A binder for this site on the copper chaperone CopZ faces a mixed chemical problem. The surface is largely helical, with charged side chains, small residues, leucines and backbone groups lying close together. Covering the nonpolar parts means displacing water from their polar neighbors, which then need new partners.

The target sequence is: MKQQFSIEGMSCNHCAARVEETVSALDGVQKVKVNLKKANGTVKFDETKVQSEKICQAINGLGYKAEVI

The starting binder is a 125-residue nanobody: QVQLVESGGGLVQAGGSLRLSCAASGRTDSIKATGWFRQAPGKEREFVAAIRARYGYPYYADSVKGRFTISRDNAKNTVYLQMNSLKPEDTAVYYCAAVDSPKFKISREEYYKYWGQGTQVTVSS

Predicted starting complex, target first:
């Protein structure tokens, strides 16, 4: 499954890398690409192992605001 | 190249608390994440919690979220698991484990290269 997320609060390239590394460690996440300038991210994942809610929770836990688009 | 030693296990009554420690030695700069797994008698070993080295970001199994807190003291190369509101179903041998590769899944034990000997936690009703 492939899903786009809006991600508010990222201010630098380190923020994007931080989101990518954190989400990539979740079991079921296959690919993560964060676009700092567009304030969004695309995640490819196995929906039988991880849900979009858990991906949002991980990003929110870093202090950003994530929503499914 | 990395040695992990757990401590802090024991017998505690339901509702009680314990703090487990995992002291790392050797090539500790290679560690990317440190975590805890547990195995109850007759069950498969399961993920409990882990913390990434780079950002200190914690991950928790759903069964322990809100009750357990993982933390790290970098000066001591030690990871702690604070276990509150303990239940009899938390009874298990708790193992500390570490990942030294750059790509991994935090809750999958096959990515953890180094393992401690385990410490017994027993929660009585």
């Amino acid at each position: 499954m492939k899903q786009q997320f809006s991600i508010e609060g990222m201010s630098c390239n380190h923020c994007a890398a931080r989101v990518e590394e954190t989400v990539s460690a979740l079991d079921g996440v296959q690919k993560v690409k964060v676009n700092l300038k567009k304030a969004n991210g695309t995640v490819k994942f196995d929906e039988t192992k991880v849900q979009s809610e858990k991906i949002c929770q991980a990003i929110n836990g870093l202090g950003y605001k994530a929503e499914v688009i | 190249q990395v040695q992990l030693v757990e401590s802090g296990g024991g017998l505690v009554q339901a509702g009680g608390s314990l703090r487990l420690s995992c002291a790392a030695s050797g090539r500790t700069d290679s560690i990317k994440a440190t975590g805890w797994f547990r195995q109850a008698p007759g069950k498969e070993r399961e993920f409990v919690a882990a913390i990434r080295a780079r950002y200190g970001y914690p991950y928790y199994a759903d069964s322990v979220k809100g009750r357990f807190t993982i933390s790290r003291d970098n000066a001591k190369n030690t990871v702690y698991l604070q276990m509150n509101s303990l239940k009899p179903e938390d009874t298990a041998v708790y193992y500390c484990a570490a990942v030294d590769s750059p790509k991994f899944k935090i809750s999958r034990e096959e990515y953890y290269k180094y393992w401690g000997q385990g410490t017994q936690v027993t929660v009585s009703s």

Residues are numbered sequentially along each chain, not by an antibody convention. All structures and outcomes here come from computational prediction, and none has been measured.

At the start, the binder's CDR2 (R52, R54, Y55, Y57, Y59) lies against the target's helices, around E21, T22 and L62. Its CDR3 (K105, I106, R108) meets the target from S24 to V29, where a helix runs into a loop. Each mutant is compared with the parent sequence, meaning the best design so far.

Taken alone, the mutation of I to A at position 106 is predicted to tighten binding. This CDR3 residue loses its side-chain contact with the target's A25 but keeps their backbone-to-backbone hydrogen bond, and the binder's F104 and K105 now settle against A25. The smaller residue probably makes room for its neighbors. A106 joins the parent sequence.

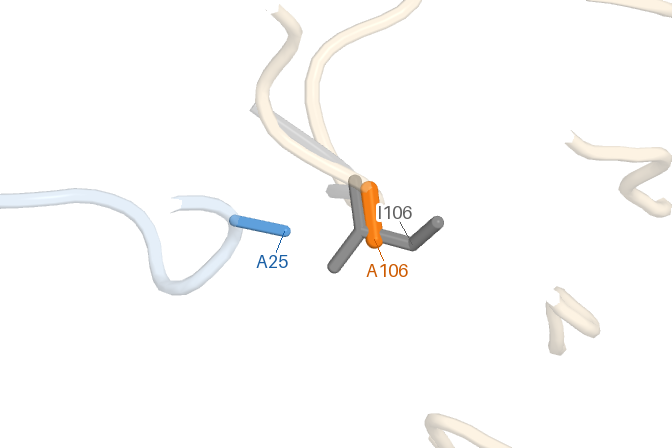
I to A at binder position 106 beside the target's A25, with the old side chain in gray, the new one in orange and target residues in blue. Only one of the repeated predictions is pictured each time, with dashes for its possible hydrogen bonds; some don't hold up in repeat predictions, and the text doesn't count them.

Grafting Y to R at position 59 onto the parent sequence greatly loosens its predicted grip. In CDR2, Y59 hydrogen-bonds to the backbone of the target's T22 and rests against A25 and L26. The mutant cannot be placed reliably, but a flexible, charged chain is plausibly a poor substitute for a ring on this nonpolar patch.

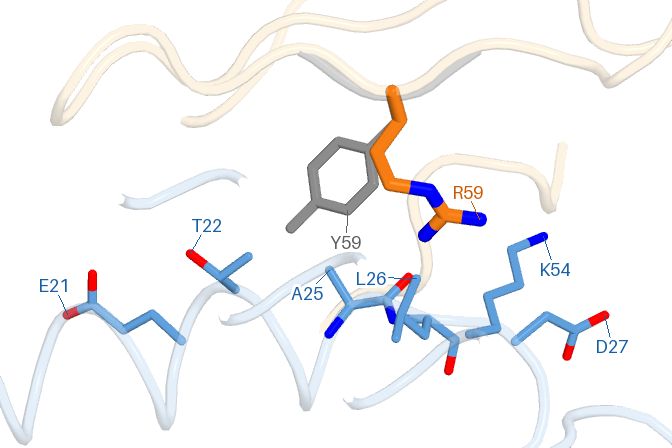
Y to R at position 59, laid onto the earlier design's pose, near the target's T22, A25 and L26.

With S to D at position 107, predicted binding goes down sharply. S107 in CDR3 only grazes the target's D27, and the mutant has no dependable docking arrangement. Repulsion between the two aspartates is a reasonable guess.

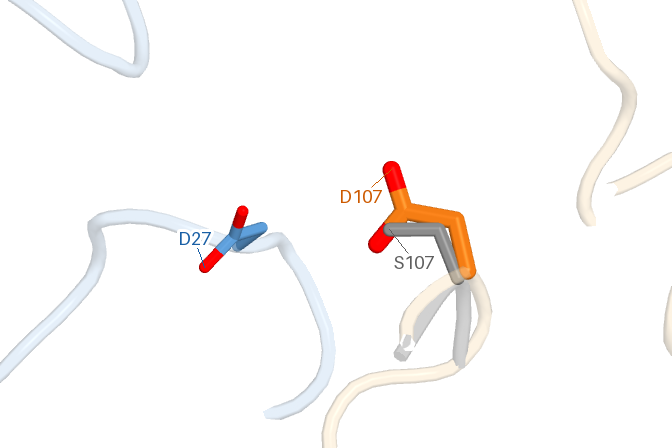
S to D at position 107, with the target's D27.

The mutant with F to W at position 104 may well bind less tightly than the parent sequence, according to the prediction. Either ring in this CDR3 position contacts the target's A25, and the binder's Y57 gains contact with A58. The contacts do not explain the decline, though the larger ring may fit awkwardly.

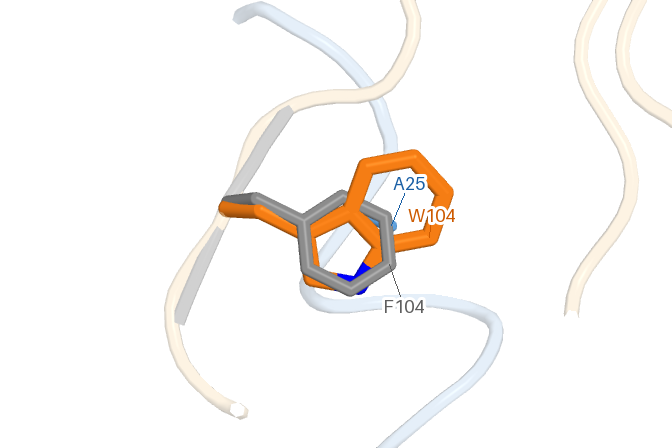
F to W at position 104, with the target's A25.

Introducing K to G at position 105 loosens the modelled grip severely. K105 hydrogen-bonds to the target's backbone at S24 and V29 and lies against A25 and D27. A lysine's amino group suits the exposed carbonyls at the end of a helix. Glycine offers no such anchor, and no convincing complex emerges.

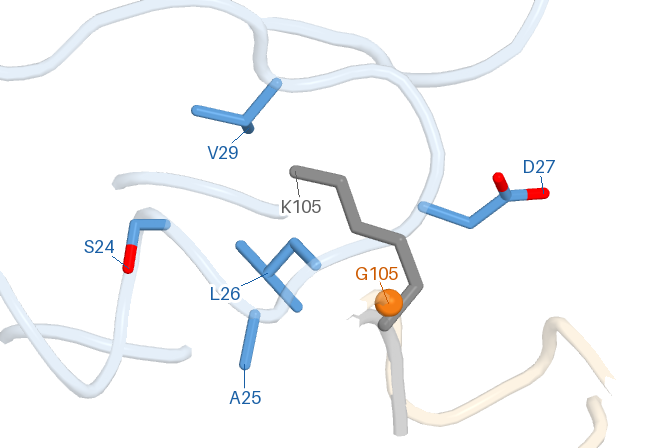
K to G at position 105, with the target's S24, A25, D27 and V29.

For Y to S at position 57, computed binding goes down. Y57 in CDR2 covers the target's T22, G61 and L62 and hydrogen-bonds to the backbone of A58. Serine makes only a hydrogen bond to T22, while the binder's K65 gains one to the target's Q57. These apparently do not repay the lost ring contacts.

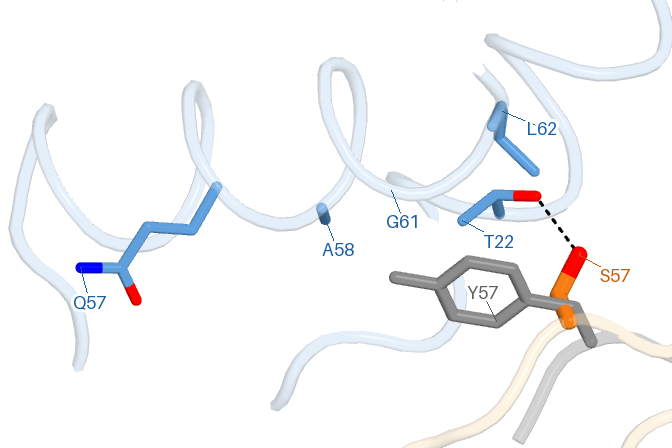
Y to S at position 57, with the target's T22, A58, G61 and L62.

On its own, F to I at position 104 is expected to make binding far weaker. Isoleucine still meets the target's A25, and the binder's Y57 again picks up A58. Nonpolar character alone seems insufficient, although the contacts do not reveal why.

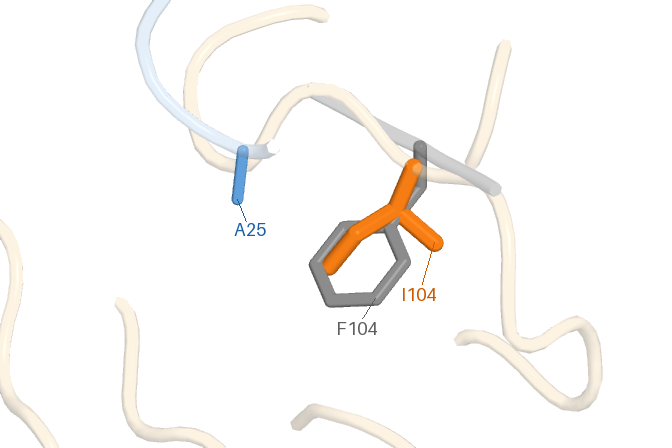
F to I at position 104, with the target's A25.

Putting Y to T at position 57 into the parent sequence greatly weakens its predicted hold. Threonine touches the target's T22 but gives up A58, G61 and L62. Like serine, it is probably too short to span the patch.

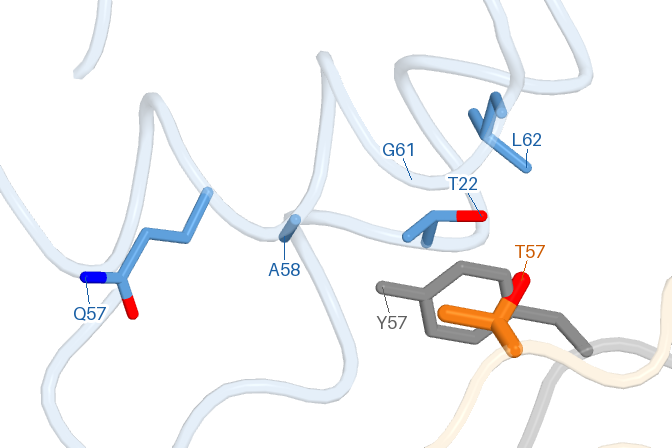
Y to T at position 57, with the target's T22, A58, G61 and L62.

With Y to F at position 57, modelled binding goes up. The hydrogen bond to the target's A58 disappears, but the ring now lies against A58 as well as T22, G61 and L62. The binder's K65 also bonds to Q57, as it does in the serine mutant. Together, the three substitutions suggest that this patch rewards the ring and has no need of a hydroxyl. F57 is carried forward alongside A106.

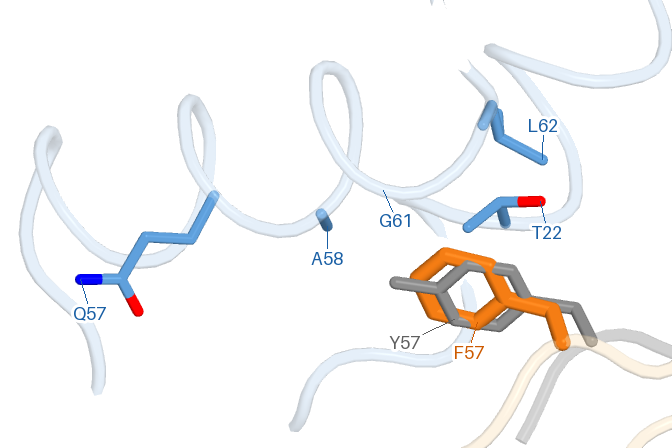
Y to F at position 57, with the target's T22, A58, G61 and L62.

The mutant with R to M at position 52 is predicted to bind about as tightly as the parent sequence. R52 in CDR2 forms a salt bridge with the target's E21 and a hydrogen bond to its backbone, whereas methionine merely rests against it. The binder's R54 takes up a salt bridge with E21, perhaps compensating. Elsewhere, K105 gains contact with the target's D27 and K65 loses its bond to Q57. The parent sequence keeps R52.

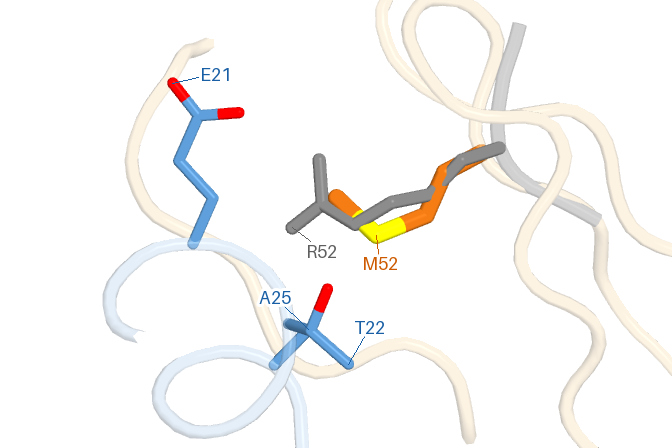
R to M at position 52, with the target's E21, T22 and A25.

Grafting in Y to I at position 59 loosens the computed grip drastically. As with arginine, the mutant finds no trustworthy placement. Isoleucine is nonpolar but cannot hydrogen-bond to the target's T22 backbone as tyrosine does. The ring, the hydroxyl or both may matter, since neither mutant separates them.

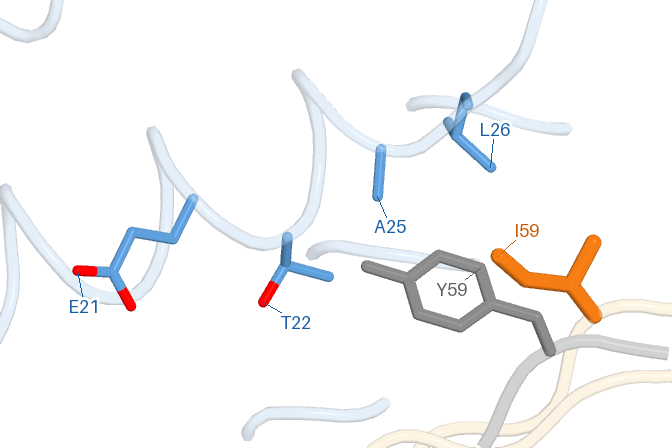
Y to I at position 59, with the target's T22, A25 and L26.

For F to A at position 104, predicted binding drops steeply. Alanine scarcely reaches the target's A25. The binder's R52 also loses its close fit against E21, while K105 gains contact with D27. With smaller, branched and larger replacements all faring worse, phenylalanine's particular shape seems to count.

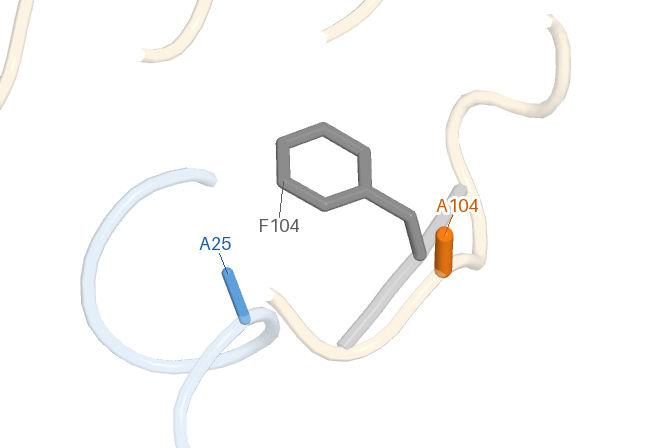
F to A at position 104, with the target's A25.

Taken alone, F to W at position 104, now in the parent sequence carrying F57, is again expected to weaken binding. Tryptophan keeps the contact with the target's A25 and adds nothing elsewhere. The cause remains unclear, but the preference holds in both backgrounds.

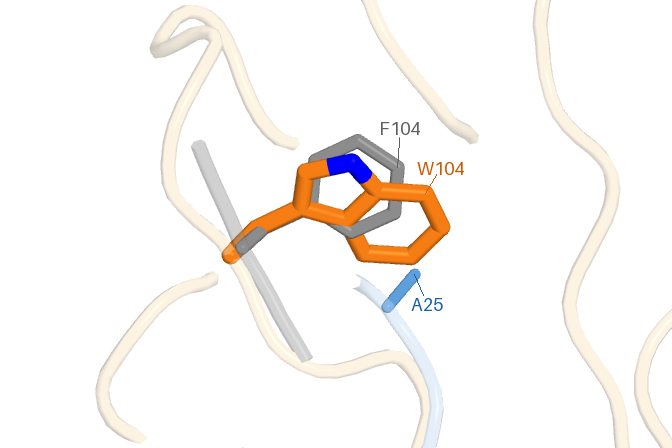
F to W at position 104, with the target's A25.

Adding K to W at position 105 greatly loosens the predicted grip. Tryptophan spreads across the target from A25 to V29 and keeps a hydrogen bond to the V29 backbone, but loses the one to S24. Elsewhere, the binder's R54 pairs with E21, Y55 reaches H14, and K65 lets go of Q57. Broader contact apparently cannot replace lysine's charge and paired hydrogen bonds, which glycine also lacks.

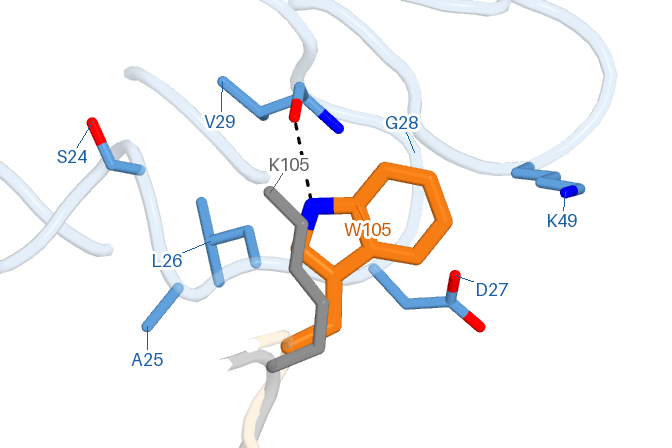
K to W at position 105, with the target's S24 through V29.

With Y to F at position 55, computed binding stays roughly where it is. This CDR2 ring remains against the target's R18, loses its hydrogen bond to E21 and gains contact with L62, while the binder's R54 forms a salt bridge with E21. Gains and losses may cancel, and Y55 stays in the parent sequence.

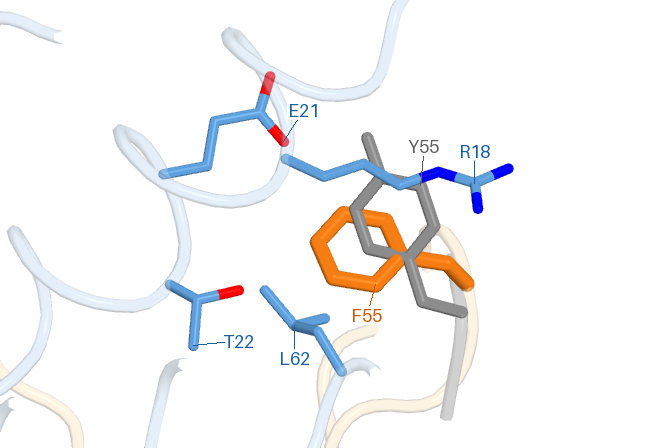
Y to F at position 55, with the target's R18, E21 and L62.

The mutant with R to I at position 52 may well bind more tightly than the parent sequence, by prediction. Isoleucine only brushes the target's E21 and T22, giving up arginine's salt bridge and hydrogen bond. The binder's R54 pairs with E21, though it also comes near the target's like-charged R18. K105 gains D27, and K65 loses Q57. Methionine brings much the same shifts without a benefit, so the contacts leave the gain unexplained. I52 is kept.

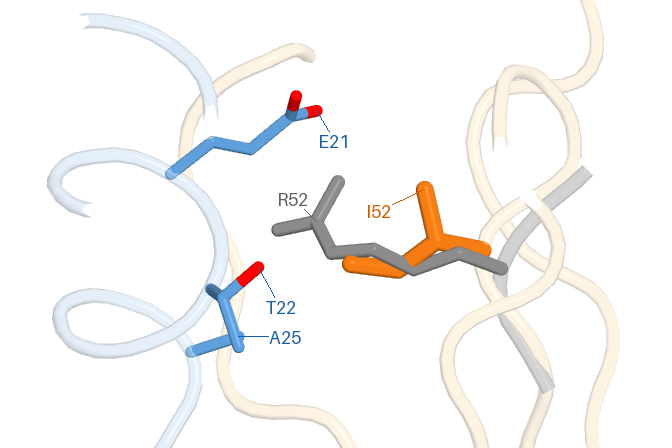
R to I at position 52, with the target's E21, T22 and A25.

The best design therefore carries I52, F57 and A106. It is predicted to bind far better than the starting nanobody, with a confidently modelled interface.

Its sequence is: QVQLVESGGGLVQAGGSLRLSCAASGRTDSIKATGWFRQAPGKEREFVAAIIARYGFPYYADSVKGRFTISRDNAKNTVYLQMNSLKPEDTAVYYCAAVDSPKFKASREEYYKYWGQGTQVTVSS

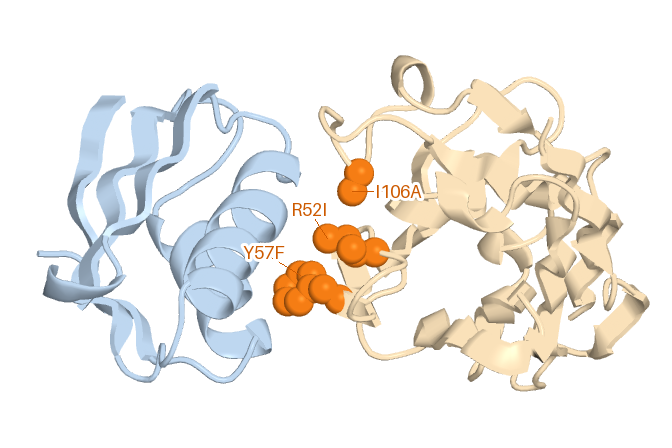
The whole final complex, with the target in pale blue, the binder in pale orange and the side chains that differ from the start as orange spheres.

For this target, the predictions favor an interface of well-fitted rings and backbone hydrogen bonds. The binder's F57 covers the target's T22, A58, G61 and L62. Y59 and F104 meet A25, with Y59 also bonding to the T22 backbone. K105 anchors the backbone at S24 and V29, and a small residue at 106 keeps its own backbone bond to A25.

Position 55 accepts either tyrosine or phenylalanine, and 52 does best with isoleucine among the residues tried. The binder's R54 and R108 pair with the target's E21 and D27, though neither is tested by mutation. The predictions argue against short polar residues at 57, arginine or isoleucine at 59, reshaping F104, glycine or tryptophan at 105, and aspartate at 107 beside the target's D27.